The target is a BrnT family toxin from Candidatus Blackburnbacteria.

Target sequence: MPKPVDLSTIEGFDWDEANTIHIAKHNVDPKEAEEVFFDPRYKTIDDPKHSKTEERFVVYGKTGTERLLTVVFTVRSRKFRVVSARDMNREERRLYGKET

Starting nanobody, numbered sequentially rather than by an antibody scheme: QVQLVESGGGLVQAGGSLRLSCAASGRTSSHMYSGWFRQAPGKERDIVAAIIRAGTYAYYADSVKGRFTISRDNAKNTVYLQMNSLKPEDTAVYYCNAGSMDLSSEDDLHSWGQGTQVTVSS

Predicted structure:
Amino acid sequence: MPKPVDLSTIEGFDWDEANTIHIAKHNVDPKEAEEVFFDPRYKTIDDPKHSKTEERFVVYGKTGTERLLTVVFTVRSRKFRVVSARDMNREERRLYGKET
Amino acid sequence: QVQLVESGGGLVQAGGSLRLSCAASGRTSSHMYSGWFRQAPGKERDIVAAIIRAGTYAYYADSVKGRFTISRDNAKNTVYLQMNSLKPEDTAVYYCNAGSMDLSSEDDLHSWGQGTQVTVSS
């Protein structure tokens, strides 16, 4: 059984030109992507076990300007590395707004 | 569960300073970050600042960057928000938050204080 990722040890975000340019294709800047991680109403997609490979995680969240983003990221060297960030599609917005 | 108690709010003139405190008790080690949010009347609760538990990264909203500083005193389980050069636009109820992104659980790991009023007069 793979261990859950221990986020209490996270030290920050891992940005470089590559991931910054990649998310800019969706008109998302690094600050907007970071804001999703502090959205108290974020949602995650359940991931199956990832002990065999570098795990990727998906989070739905809202920015400070009310923009709704889907963010894909990994954890490397105790930092969040955003791999992709874009506006939510219709189904993702529905799931984000659903109360449980 | 974590209990959070804010203090330090009040009425201050524009240009003045206040220091908010958020004392935490209970299970404080499970949260990824501590943060401050604020809510003006008729508006949603917006992030102001957050600090990663390790203390190595702090996030600030553009509207407060350079004026506010978030810090953490691990010995007291207390997070501070130093607010300088206050403006009337900073008037709001300020809420302390402790949260985590739990990637393996359905449960919400966010705790909130009851809020402290900050009023900045011109």

All structures and effects on binding described here were computed, not measured.

## Variant 1: CDR2 and CDR3

With the substitutions I52F, D102N and D108N, the nanobody was expected to be a much stronger binder. In CDR2, I52 had lain against the target's I10 and F38. The larger phenylalanine kept both and also reached E11, G12, F13 and F80, suggesting that it filled a largely hydrophobic hollow more completely. In CDR3, position 102 lost a backbone hydrogen bond to target Y42, while N108 settled against that tyrosine. The credit could not be divided, and all three substitutions entered the running best.

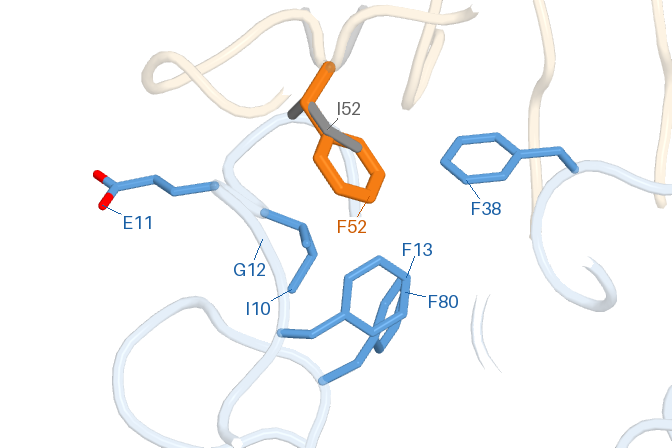
I52F beside target I10, E11, G12, F13, F38 and F80, with the old side chain gray, the new one orange and the target's residues blue. These views use one predicted model apiece and draw its polar contacts as dashes; the text counts only contacts that most of the models share.

## Variant 2: Positions 53, 55 and 100

The predicted effect of R53K, G55A and S100R was negative. The binder's positions 53 and 55 had little contact with the target before or after, and R100 kept the backbone hydrogen bond that serine had made to target Y42. Elsewhere, binder T56 regained a hydrogen bond, Y33 lost one, and A54 left target T9. These shifts offered no clear explanation, and the running best stayed.

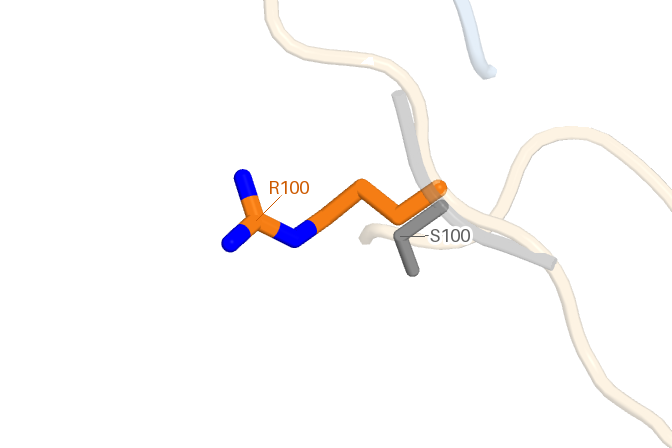
S100R, with no target residue close enough to be drawn.

## Variant 3: Polar side chains in CDR2 and CDR3

Together, T56R, Y57F and H110I were predicted to be advantageous. Without its hydroxyl, the binder's ring at 57 lost a hydrogen bond to target E34 but still covered G12, F13, E34 and F38. Likewise, I110 gave up histidine's hydrogen bond to the backbone of target P40 while staying against the proline. R56 only grazed target E11, as threonine had. Nonpolar contact seemed sufficient at 57 and 110, although the source of the gain was unclear. This variant became the running best.

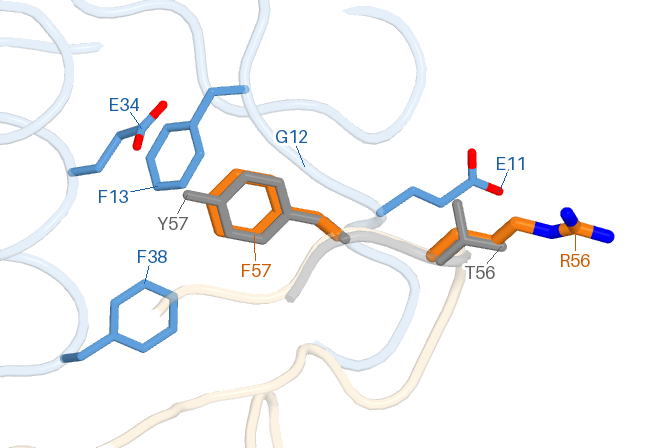
Y57F and T56R near target E11, G12, F13, E34 and F38.

## Variant 4: Positions 54, 59 and 106

A54S, Y59W and E106G gave what was expected to be a stronger binder. A54 had rested on target T9, whereas serine hydrogen-bonded to the backbone of I10 and touched E11, as binder R56 now did too. W59 retained tyrosine's contacts with the target's helical K31, E35 and F38, trading a hydrogen bond to E35 for one to the K31 backbone. Position 106 remained peripheral, though removing its negative charge may have suited a site with several glutamates. All three were carried into the running best.

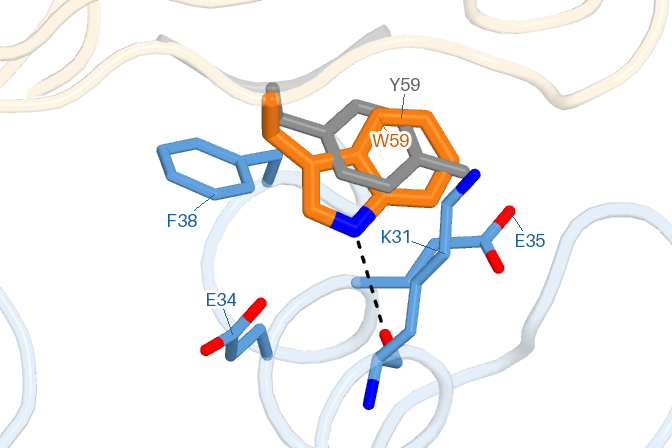
Y59W against target K31, E34, E35 and F38.

## Variant 5: A substitution in each CDR

The combination of H31Q, F57N and M101V was predicted to be highly damaging. Binder position 31 stayed at the margin. N57 hydrogen-bonded to the backbone of target E11 but abandoned the surface the ring had covered, and binder F52 lost target F38 and F80. Valine at 101 kept target L7 and Y42 but fell short of F37 and T44, which methionine had reached. Lost hydrophobic burial probably outweighed the new polar contacts, and the variant was dropped.

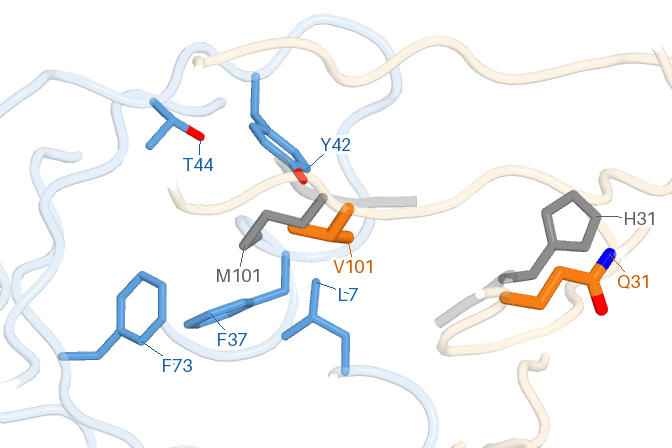
M101V and H31Q, shown with target L7, F37, Y42, T44 and F73.

## Variant 6: Three positions in CDR2

A much weaker binder was expected from A50S, R53I and F57M. S50 touched target F38 as alanine had, but brought a hydroxyl to a nonpolar contact. I53 gained contact with target S8. M57 held on to target F13 and E34 while losing G12 and F38, and binder W59 lost its hydrogen bond. A flexible chain may have been a poor replacement for a flat ring at 57. The running best was unchanged.

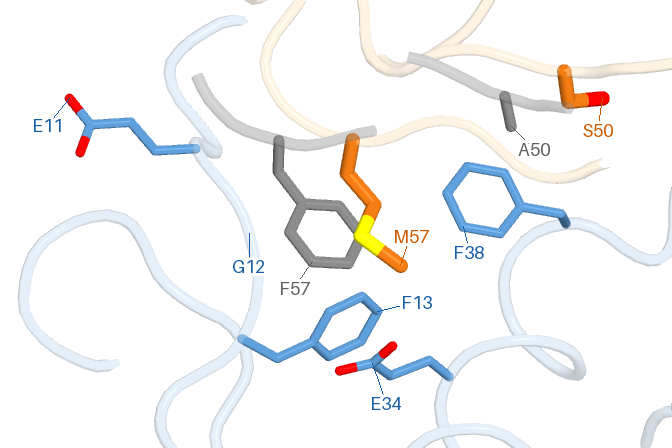
F57M and A50S near target E11, G12, F13, E34 and F38.

## Variant 7: CDR1

S29R, S30Y and M32I were predicted to be tolerated. The binder's two serines had only brushed target S8, and their larger replacements found no firm partner. I32 kept methionine's contact with target L7 but not with F80. This edge of the interface appeared permissive, but with no gain, none of the substitutions was kept.

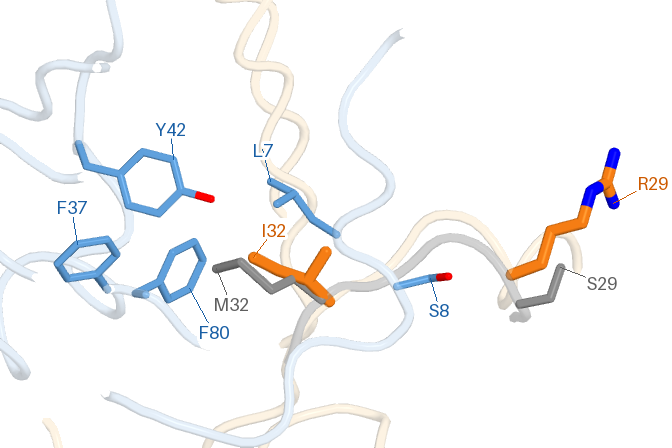
M32I and S29R, shown with target L7, S8, F37, Y42 and F80.

## Variant 8: Starting residues at 52, 57 and 59

For the reversions F52I, F57Y and W59Y, the predicted effect was strongly negative. The tyrosines covered the same surfaces as the rings they replaced and restored hydrogen bonds to target E34 and E35. Isoleucine at 52, however, lost target G12, F13 and F80, and binder S54 lost its bond to the I10 backbone. An underfilled hollow around position 52 was the likeliest cause, and the running best stood.

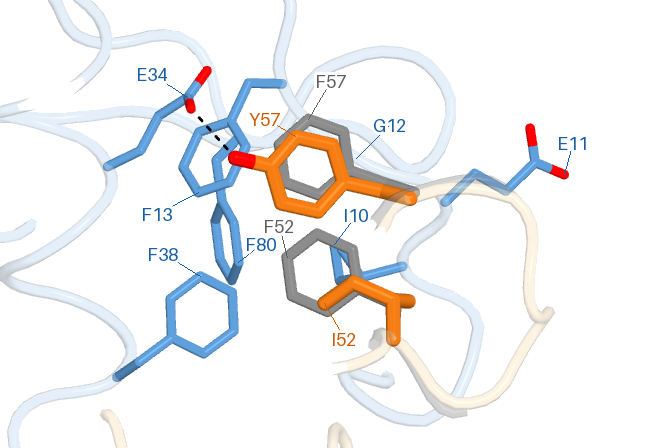
F52I and F57Y beside target I10, E11, G12, F13, E34, F38 and F80.

## Variant 9: The CDR2 aromatics

F52S, F57Y and W59F were predicted to make a far weaker binder. Serine at 52 hydrogen-bonded to target E11 but gave up all the phenylalanine's hydrophobic contacts. Y57 bonded to target E34 yet lost F38, and F59 kept tryptophan's neighbors without being able to donate its hydrogen bond. Added polar contacts apparently could not replace a buried ring, so nothing was carried forward.

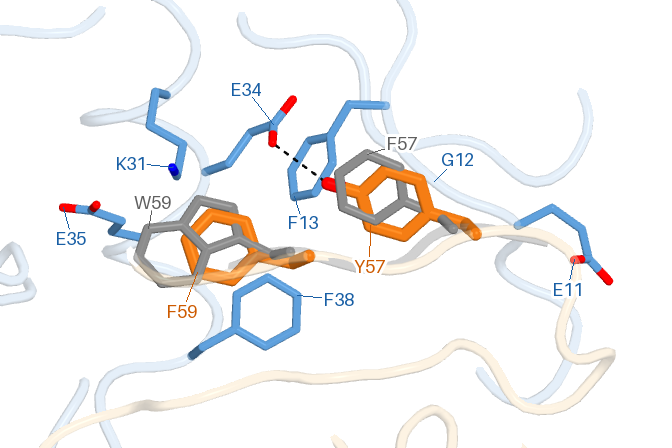
F57Y and W59F near target E11, G12, F13, K31, E34, E35 and F38.

## Variant 10: Positions 52, 59 and 102

The set F52M, W59Y and N102T was predicted to be damaging. Methionine at 52 preserved the hydrophobic contacts with target I10, F13, F38 and F80, losing E11 and G12. Y59 bonded to target E35 instead of the K31 backbone, and T102 lacked the backbone hydrogen bond to target T44 that N102 made in the running best. These modest losses may have added up, and the variant was set aside.

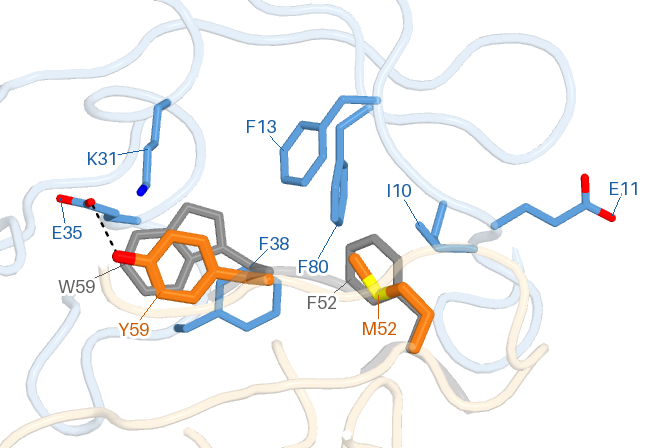
F52M and W59Y with target I10, E11, F13, K31, E35, F38 and F80.

## Variant 11: Positions 52, 56 and 108

With F52M, R56K and N108V, predicted binding was about the same. M52 again reached the hydrophobic residues of the target's hollow. K56 preserved the salt bridge that R56 made with target E11 in the running best, and V108 stayed against target Y42 without asparagine's hydrogen bond. Methionine could thus stand in at 52, at least in this company. The running best was retained.

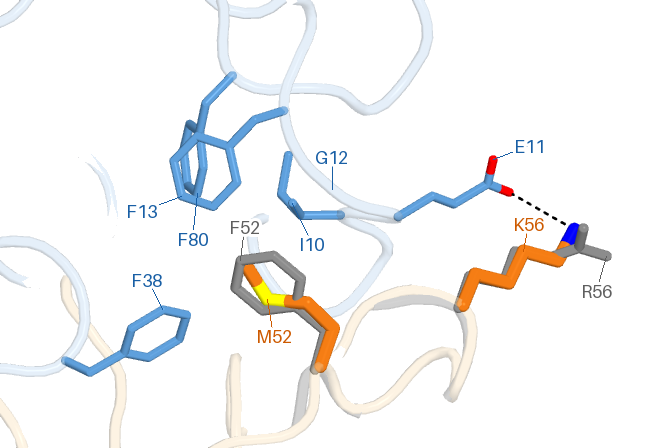
F52M and R56K beside target I10, E11, G12, F13, F38 and F80.

## Variant 12: Polar residues at 52, 54 and 101

F52T, S54E and M101H had a severely negative predicted effect. The complex could not be modelled reliably, so only the old contacts could guide interpretation. Threonine was probably too small for the hollow that F52 had filled, E54 risked repulsion from target E11, and histidine was more polar and rigid than the methionine that had lain on target L7 and F37. None was adopted.

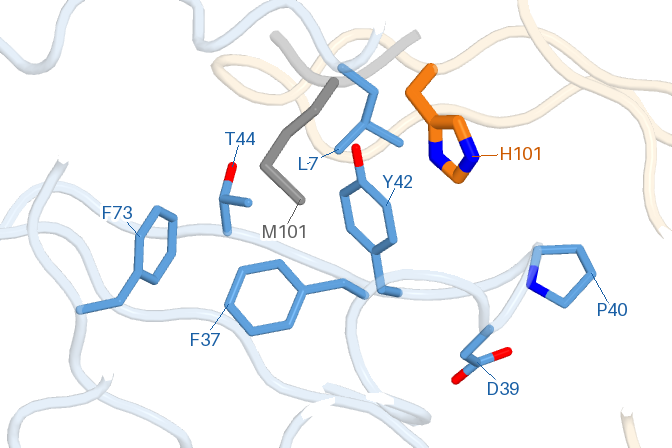
M101H among target L7, F37, D39, P40, Y42, T44 and F73.

## Variant 13: Positions 52, 56 and 103

The variant carrying F52M, R56Y and L103M was expected to be a much weaker binder. M52 made the same contacts as before. Y56 still touched target E11 but could not form a salt bridge, and M103 kept the target's L7, F57 and F73 while losing V5. Since F52M had been tolerated in variant 11, suspicion fell on the lost charge at 56 or the altered fit at 103, possibly compounded by M52. The running best remained.

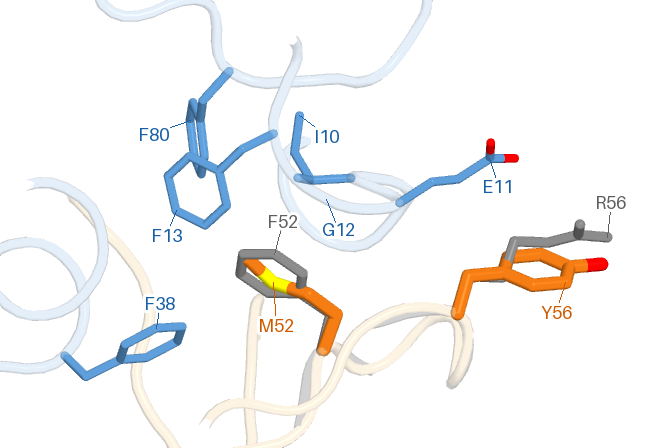
F52M and R56Y near target I10, E11, G12, F13, F38 and F80.

## Variant 14: Positions 32, 53 and 103

M32P, R53G and L103E were predicted to be very damaging, and no trustworthy arrangement of the complex emerged. L103 had sat among the target's V5, L7, F57 and F73, where burying a carboxylate would probably be costly. Proline at 32, which had contacted target L7 and F80, and glycine at 53 could also have disturbed the binder's loops. The variant was discarded.

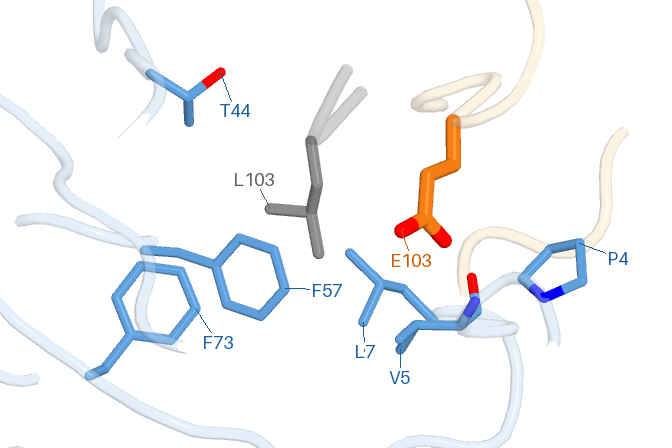
L103E, laid onto the earlier design's pose, with target P4, V5, L7, T44, F57 and F73.

## Variant 15: Side-chain size and loop flexibility

The predicted effect of F52V, S100G and G106P was strongly negative. Here too the binder could not be placed with confidence. Valine at 52 was probably too short to reach target F13 and F80. Adding a glycine at 100 and a proline at 106 may also have reshaped CDR3, whose backbone had bonded to target Y42 and T44. The running best was kept.

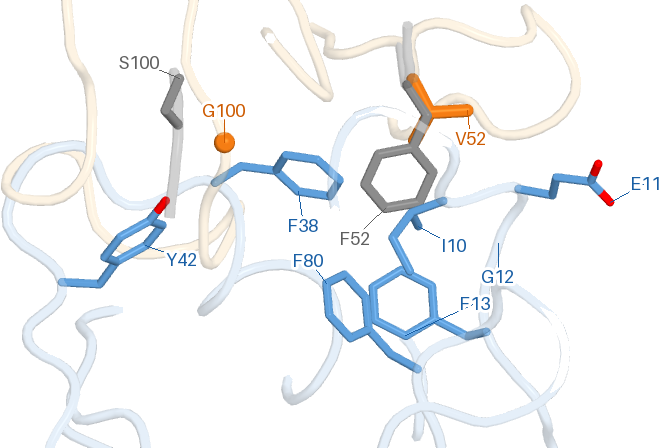
F52V and S100G, laid onto the earlier design's pose, with target I10, E11, G12, F13, F38, Y42 and F80.

## Variant 16: Positions 53, 57 and 107

R53K, F57Y and D107S were predicted to be neutral overall and were not kept. The binder's positions 53 and 107 had little hold on the target in either form. Y57 lost contact with target F38 but stayed over G12 and F13 and hydrogen-bonded to E34. Either aromatic ring therefore seemed acceptable at 57.

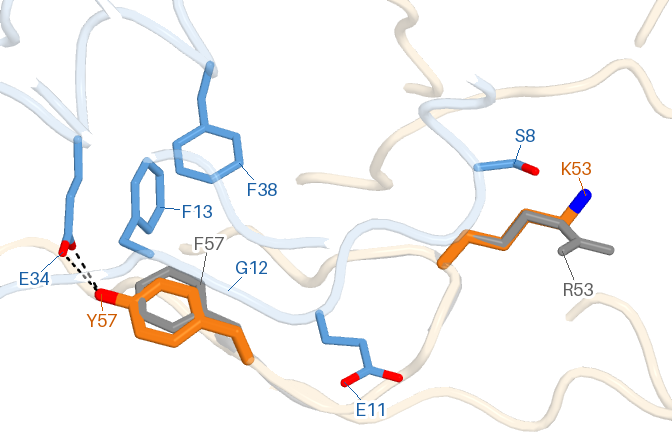
F57Y and R53K near target S8, E11, G12, F13, E34 and F38.

## Variant 17: Positions 53, 59 and 100

Little change in binding was predicted for R53S, W59Y and S100K. Position 53 remained marginal, and K100 lost serine's backbone hydrogen bond to target Y42. Y59 covered target K31, E35 and F38 as tryptophan had, moving its hydrogen bond to E35. Aromatic cover of this helix appeared to matter more than the choice of bonding partner. The running best did not change.

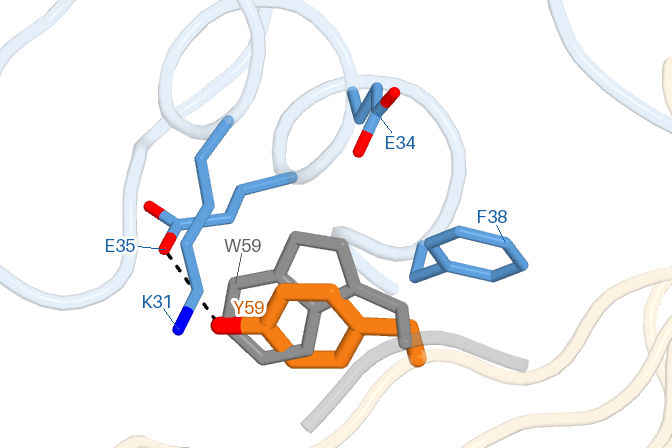
W59Y against target K31, E34, E35 and F38.

## Variant 18: Positions 31, 57 and 59

H31I, F57Y and W59Y were predicted to be tolerated, without displacing the running best. Binder position 31 still only skimmed target S8, while the tyrosines kept most of the old ring contacts and bonded to target E34 and E35. Variant 8 had carried the same tyrosines, with F52I in place of H31I. Given how little position 31 touched, the comparison pointed to F52I as the main cause of that variant's large predicted loss.

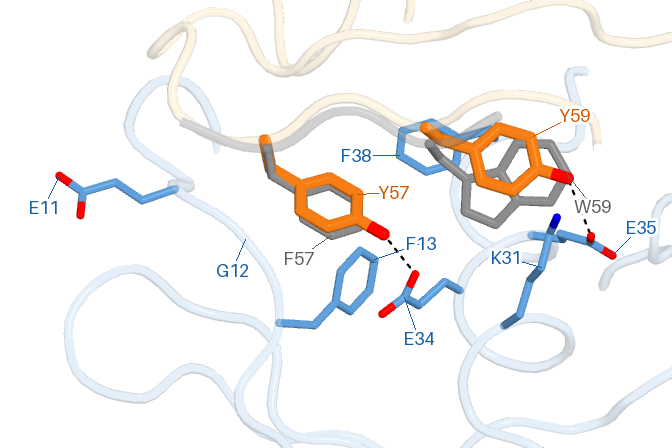
F57Y and W59Y with target E11, G12, F13, K31, E34, E35 and F38.

## Variant 19: Positions 32, 57 and 108

M32L, F57R and N108F were expected to yield a far weaker binder, and the modelled complex was too uncertain to show new contacts. Arginine at 57 might have paired with target E34, but it replaced a ring that had covered G12, F13 and F38. That loss was a plausible cause, although L32 near target L7 and the bulky F108 near Y42 could not be excluded. The variant was not retained.

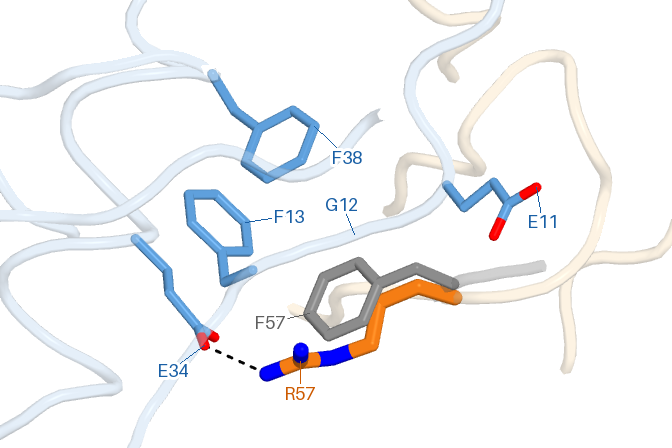
F57R near target E11, G12, F13, E34 and F38.

## The overall best design

The best design was variant 4, which combined I52F, A54S, T56R, Y57F, Y59W, D102N, E106G, D108N and H110I. It was expected to be a much stronger binder than the starting nanobody, and its interface was modelled with confidence.

Final sequence: QVQLVESGGGLVQAGGSLRLSCAASGRTSSHMYSGWFRQAPGKERDIVAAIFRSGRFAWYADSVKGRFTISRDNAKNTVYLQMNSLKPEDTAVYYCNAGSMNLSSGDNLISWGQGTQVTVSS

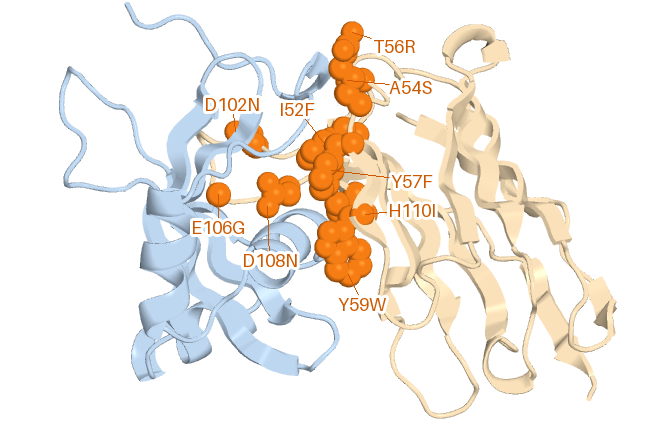
The whole final complex, with the target pale blue, the binder pale orange and the side chains that differ from the start as orange spheres.

The predictions favored an aromatic CDR2 gathered around target F38. Binder position 52 was best served by phenylalanine, reaching target I10, F13 and F80, with methionine an inconsistent substitute. Position 57 suited phenylalanine or tyrosine, and 59 tryptophan or tyrosine. Beside these rings, the favored design had S54 bonding to the target's backbone and a positive charge at 56 facing target E11.

In CDR3, the predictions favored keeping hydrophobic M101 against the target's L7, F37 and Y42, and L103 against its V5, L7, F57 and F73. The binder's positions 29 to 31, 53 and 107 appeared more forgiving.

The choices to avoid, all inferred from combined substitutions, were small or beta-branched residues at 52, non-aromatic residues at 57, loss of the charge at 56, and shorter or polar side chains at 101 and 103. Across these predictions, extra hydrogen bonds did not make up for lost hydrophobic contact.